# Minibinder variants against a Chlamydiota BFN domain-containing protein

Target, a BFN domain-containing protein from Chlamydiota (possibly a single domain of it): MSDLLSIKCYKVLQTRSYTVVTLGNNDKKFAIYTEPAIGKTMQMHLTETENPRPLTHDLMNMAFSGFGIKIKKVIINDVQDTVYFARIFFEQQIGDKKEIVEIDARPSDCLTLALIKDVPVFCTKEVMEKAVAVSE

Starting design, an 80-residue minibinder: HPMTLKELIAELKARNARLEKLVEMRRNGEISKEKLVSALNEGISLAVKIMDNATPETKDAVEDVSDKFLSIKFQVGPPQ

The site on the target consists mainly of strands and loops. Its nonpolar and aromatic residues include Leu13, Tyr18, Val20, Tyr33, Val132 and Val134, and its charged residues are Lys11, Arg16 and Asp81. The binder meets this surface with helix 2, helix 3 and its C-terminal loop.

All structures and binding outcomes described here come from computation, not experiment. Each mutant is built on and compared with the running best, initially the starting design.

## Helix 2 and the target strand at Lys11 and Leu13

M51R, in helix 2, is predicted to diminish binding sharply. The binder's Met51 lies against target Leu13, Gln14, Thr15 and Val20, whereas the arginine mutant cannot be placed reliably on the target. A likely reason is that this partly nonpolar patch suits a flexible hydrophobic chain and cannot compensate a charge for the water it sheds.

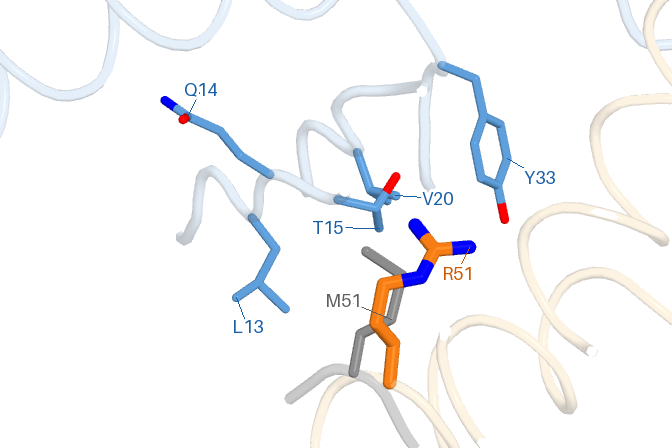
M51R near target Leu13, Gln14, Thr15 and Val20, with the old side chain in gray, the new one in orange and target residues in blue. Here and below, any dashes link polar atoms that lie close in one sampled model; the discussion ignores those that don't recur across predictions.

At the next position, D52E leaves predicted binding about the same. The binder's Asp52 forms a salt bridge with target Lys11. Glutamate, one methylene longer, still touches Lys11, reaches target Leu13 and hydrogen-bonds to Ser135, but the salt bridge is lost, as is the contact of binder Met51 with target Thr15. Gains and losses appear to cancel, and Asp52 stays.

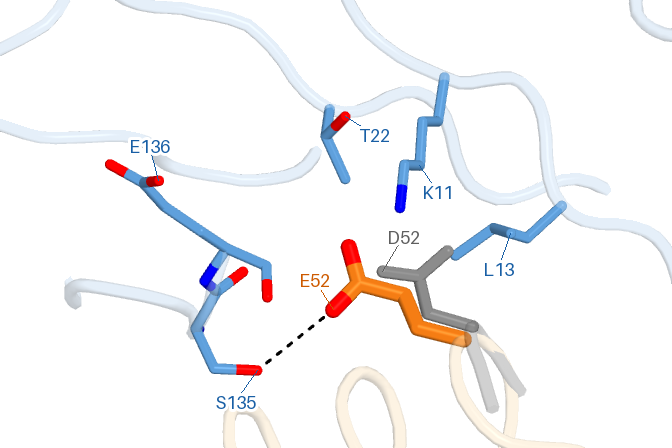
D52E beside target Lys11, Leu13 and Ser135.

## Contacts around target Asp81 and Tyr33

K33R/G77F, which alters helix 2 and the C-terminal loop, is predicted to diminish binding. Binder Arg33 keeps the lysine's salt bridge to target Asp81 but no longer rests against it. Where Gly77 only grazes target Val83, Phe77 contacts both Val83 and Asp81. Meanwhile, binder Phe74 parts from target Thr34, and binder Pro78 from Val83. This mutant cannot show which mutation is responsible, and neither is kept.

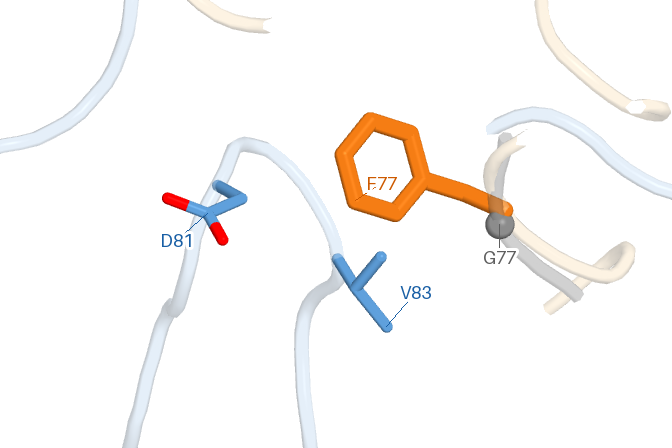
G77F with target Asp81 and Val83.

In helix 3, L70E is predicted to diminish binding greatly. The binder's Leu70 sits against target Tyr18, Val20 and Tyr33, and glutamate retains only the tyrosines. Along the helix, binder Glu63 and Asp67 lose their hydrogen bonds to the target backbone at Arg16 and Ser17. A carboxylate is probably costly to bury among these rings and may unsettle the neighboring turns.

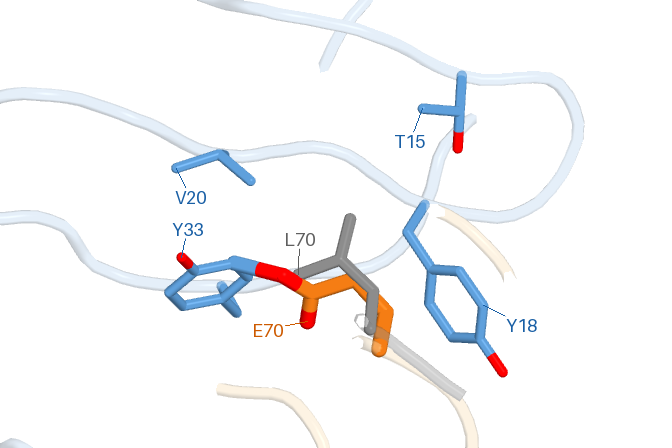
L70E among target Tyr18, Val20 and Tyr33.

## The binding face of helix 2

S45T adds one methyl group to helix 2 and is predicted to diminish binding. Binder Ser45 scarcely reaches target Ala133 and Val134, while threonine hydrogen-bonds to the Ala133 backbone. Binder Leu40 gains a contact with target Thr82, but binder Ile44 loses target Val132. The branched side chain may shift how the helix sits, although the contacts do not clearly explain the result.

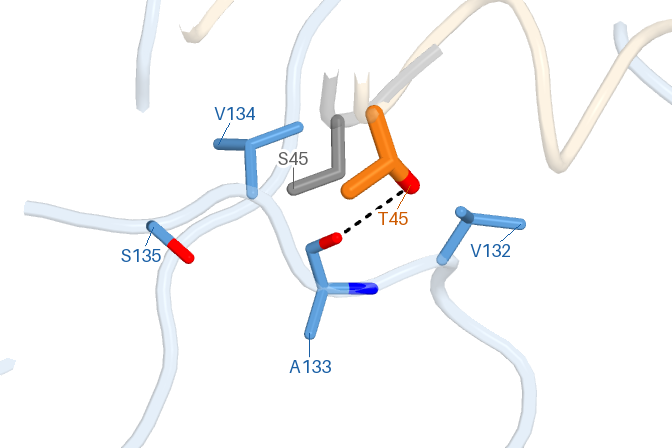
S45T alongside target Val132, Ala133 and Val134.

D52P is expected to diminish binding severely. The salt bridge from binder Asp52 to target Lys11 is no longer possible, and no dependable model of the complex emerges. Since D52E loses that bridge at no net cost, the likelier cause is proline itself, which lacks a backbone amide hydrogen and tends to distort helices.

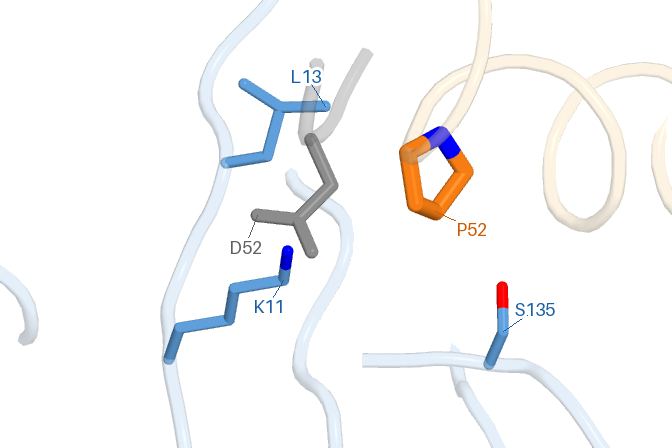
D52P near target Lys11, Leu13 and Ser135.

I44F is predicted to boost binding. The binder's Ile44 touches target Val132, whereas phenylalanine lies against Val20, Ala31, Ile32 and Tyr33 on the target's strands. Binder Ser45 also gains a hydrogen bond to the backbone of target Ala133, while binder Phe74 loses target Thr34. The larger ring appears to cover a hydrophobic surface beyond the reach of isoleucine. This mutant becomes the running best.

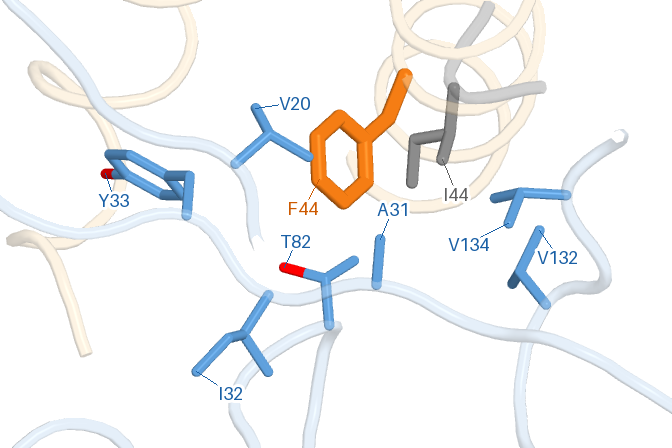
I44F with target Val20, Ala31, Ile32, Tyr33 and Val132.

## Around target Arg16 and Lys11

With E63W, in helix 3, predicted binding is essentially unchanged. Binder Glu63 forms a salt bridge with target Arg16 and a hydrogen bond to its backbone. Tryptophan gives up both, remains against target Thr15 and Arg16, and bonds to the Gln14 backbone. Binder Asp67 takes over the bond to the Arg16 backbone, while later helix 3 residues lose contacts with target Tyr18 and Val20. The exchange seems even, and Glu63 stays.

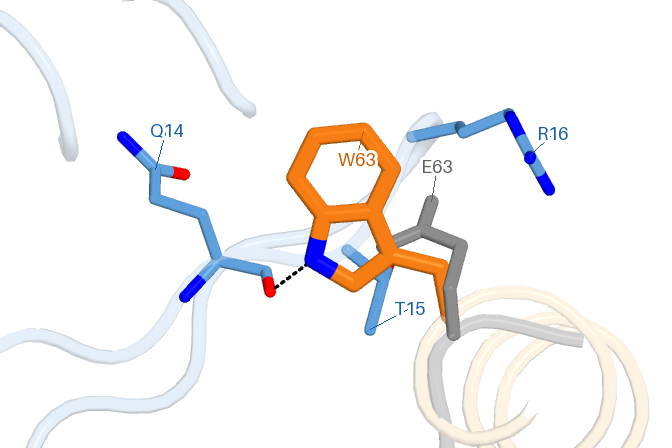
E63W beside target Gln14, Thr15 and Arg16.

D52E/E63D lengthens one acidic side chain, shortens another and is predicted to boost binding. Here binder Glu52 keeps the salt bridge to target Lys11 while touching Leu13 and hydrogen-bonding to Ser135. Binder Asp63 preserves the salt bridge to target Arg16, binder Asp60 adds another, and binder Lys59 bonds to the backbone of target Gln14. These gains may outweigh some lost packing at binder Asp67 and Leu70. D52E alone is neutral in the starting design and E63D is not tested alone, so neither can take the credit. Both join I44F in the running best.

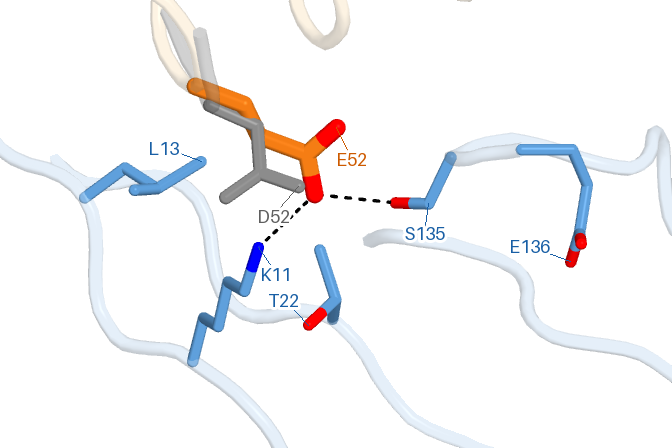
D52E, from the double mutant, with target Lys11, Leu13 and Ser135.

## The strand surface around target Val20

L70F has no appreciable effect on predicted binding. Like leucine, binder Phe70 contacts target Tyr18 and Tyr33. It also reaches target Val20, which binder Phe44 in turn gives up. The two rings may compete for the same surface, and Leu70 is retained.

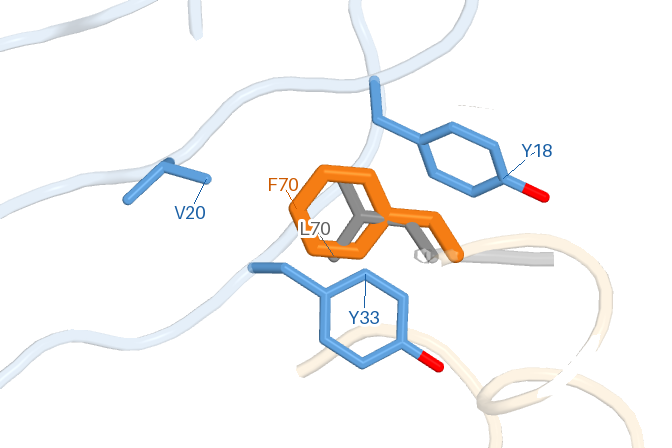
L70F among target Tyr18, Val20 and Tyr33.

Predicted binding also holds steady with V48H, in helix 2. Histidine keeps the valine's contact with target Val134, adds Leu13 and hydrogen-bonds to Thr22, but binder Glu52 loses its own contact with Leu13. That loss, and the cost of partly burying a polar ring, may offset the new bond. Val48 stays.

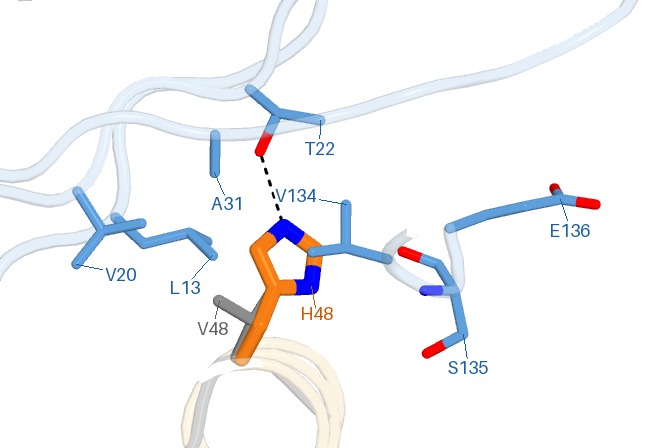
V48H near target Leu13, Thr22 and Val134.

## Helix 3 from target Arg16 to Tyr33

D60N is predicted neither to boost nor to diminish binding. Binder Asp60 forms a salt bridge with target Arg16, which the uncharged asparagine hardly contacts. The bridge is plausibly dispensable because binder Asp63 and Asp64 also pair with this arginine. The mutation is not kept.

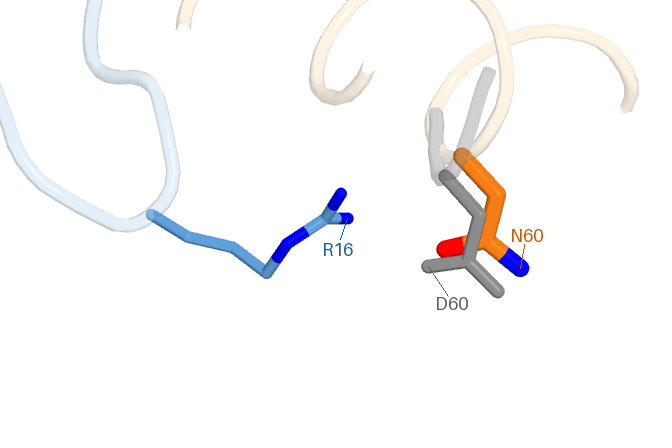
D60N and target Arg16.

Farther along the helix, F74S is predicted to boost binding. In the running best, binder Phe74 makes only glancing contact with target Tyr18 and Tyr33, whereas serine sits against Tyr33. Removing a bulky, little-used ring may let this end of the helix fit more closely, though the contact change alone is a thin explanation. F74S is carried forward with I44F/D52E/E63D.

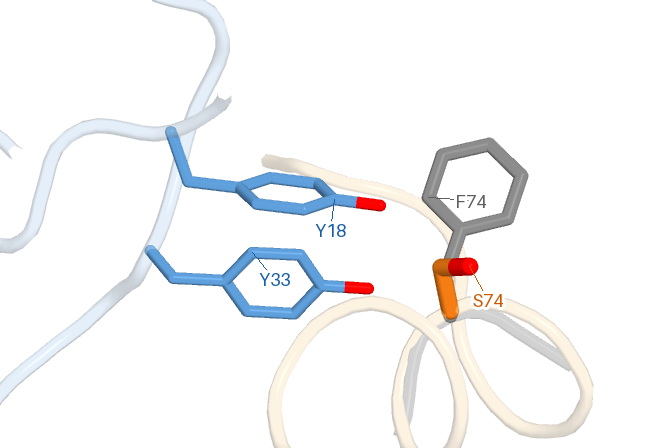
F74S beside target Tyr18 and Tyr33.

Removing a side chain with L70G is predicted to diminish binding. Binder Gly70 leaves target Tyr18 and Tyr33 almost untouched. Binder Ser74 also loses Tyr33, and target Arg16 loses its salt bridge to Asp60 and its backbone bond to Asp63. New contacts from binder Val48 and Met51 apparently do not compensate. Lost hydrophobic bulk and the poor helix propensity of glycine may both contribute, and Leu70 remains.

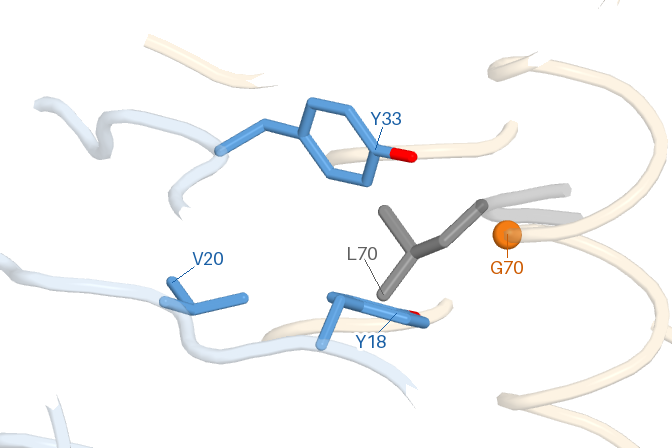
L70G with target Tyr18, Val20 and Tyr33.

## The target segment from Asp81 to Val83

V37N, in helix 2, leaves computed binding much as it is. Asparagine preserves the valine's contacts with target Asp81 and Thr82 and adds a hydrogen bond to Asp81. Binder Lys73 gains a hydrogen bond to Thr82, while binder Leu40 loses touch with it. The new bonds may do little more than replace bonds to water, and Val37 is kept.

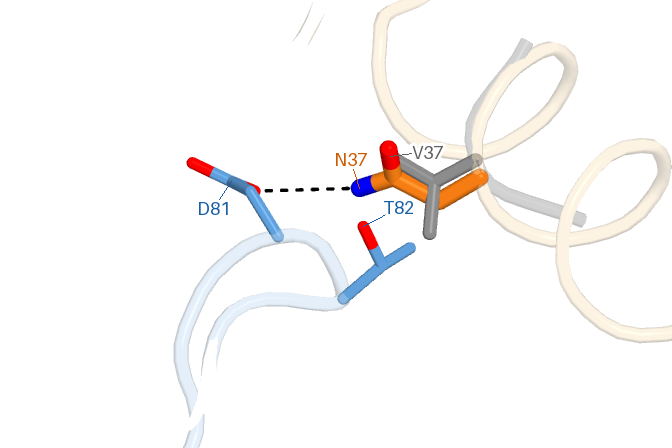
V37N next to target Asp81 and Thr82.

The helix 3 pair D60A/K73M is predicted to be neutral for binding. Alanine removes a salt bridge to target Arg16, while methionine keeps the lysine's contact with target Tyr33 and adds Thr82. Binder Gln80 shifts a hydrogen bond from the backbone of target Tyr84 to that of Thr82. Binder Val37 loses Thr82, and binder Asp63 loses its bond to the Arg16 backbone. The two mutations may each matter little or may cancel, and neither is adopted.

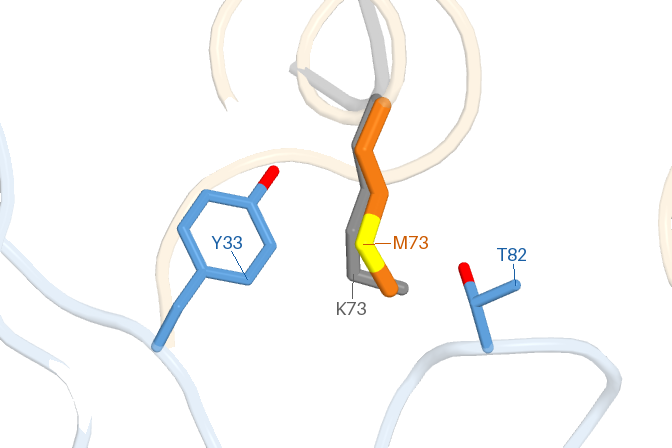
K73M with target Tyr33 and Thr82.

On its own, G77F makes no evident difference to predicted binding. Binder Phe77 keeps the glycine's backbone hydrogen bond to target Tyr33 and adds contacts with Asp81 and Val83. In exchange, binder Val37 and Leu40 lose target Thr82, and binder Asp60 loses its salt bridge. This hints that K33R contributes to the decline in K33R/G77F, but the backgrounds differ. Gly77 stays.

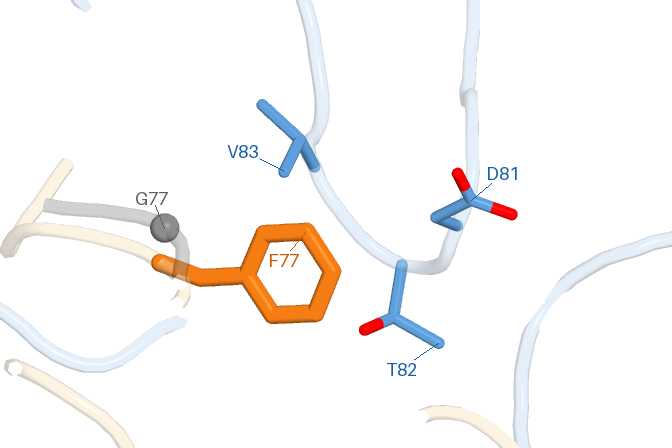
G77F near target Asp81, Thr82 and Val83.

## The interface as a whole

The best design overall carries I44F/D52E/E63D/F74S, which together are predicted to boost binding greatly over the starting design. Its interface is modelled with confidence.

Its sequence is: HPMTLKELIAELKARNARLEKLVEMRRNGEISKEKLVSALNEGFSLAVKIMENATPETKDAVDDVSDKFLSIKSQVGPPQ

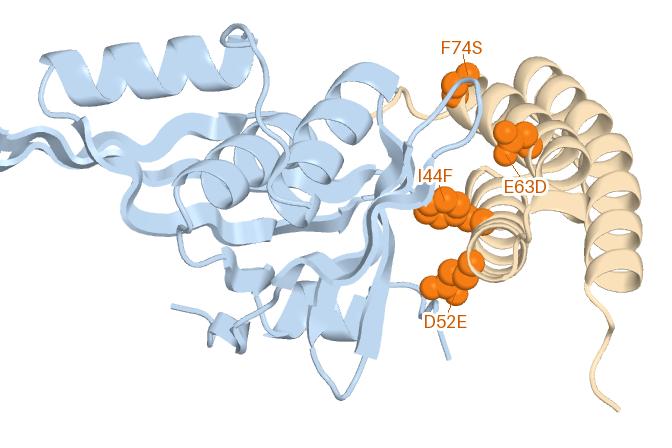
The whole complex, with the target in pale blue, the binder in pale orange and the side chains of I44F/D52E/E63D/F74S as orange spheres.

The predictions favor a binder that covers the target's strands and tyrosines with sizeable hydrophobic side chains. Binder position 44 does better with an aromatic ring that reaches target Val20, Ala31, Ile32 and Tyr33. Methionine suits position 51, against target Leu13 and Val20, and either leucine or phenylalanine suits position 70, against target Tyr18 and Tyr33. At position 74, a small serine is preferred to phenylalanine.

Around this core, the predictions favor acidic residues facing the target's positive charges, specifically binder Glu52 at Lys11 together with binder Asp63 at Arg16. In the model, binder Asp67 also hydrogen-bonds to target Thr15 and Ser17, and binder Gln80 to target Tyr33, Tyr84 and Ser108, although no mutant tests either position. Binder positions 37, 48 and 60 tolerate the substitutions tried, as does position 77 when changed alone, so an extra contact need not improve predicted binding.

The predictions argue against arginine at binder position 51, glutamate or glycine at 70, proline at 52, threonine at 45 and the K33R/G77F pair. The largest predicted losses come from placing a charge on the hydrophobic face or a proline in helix 2.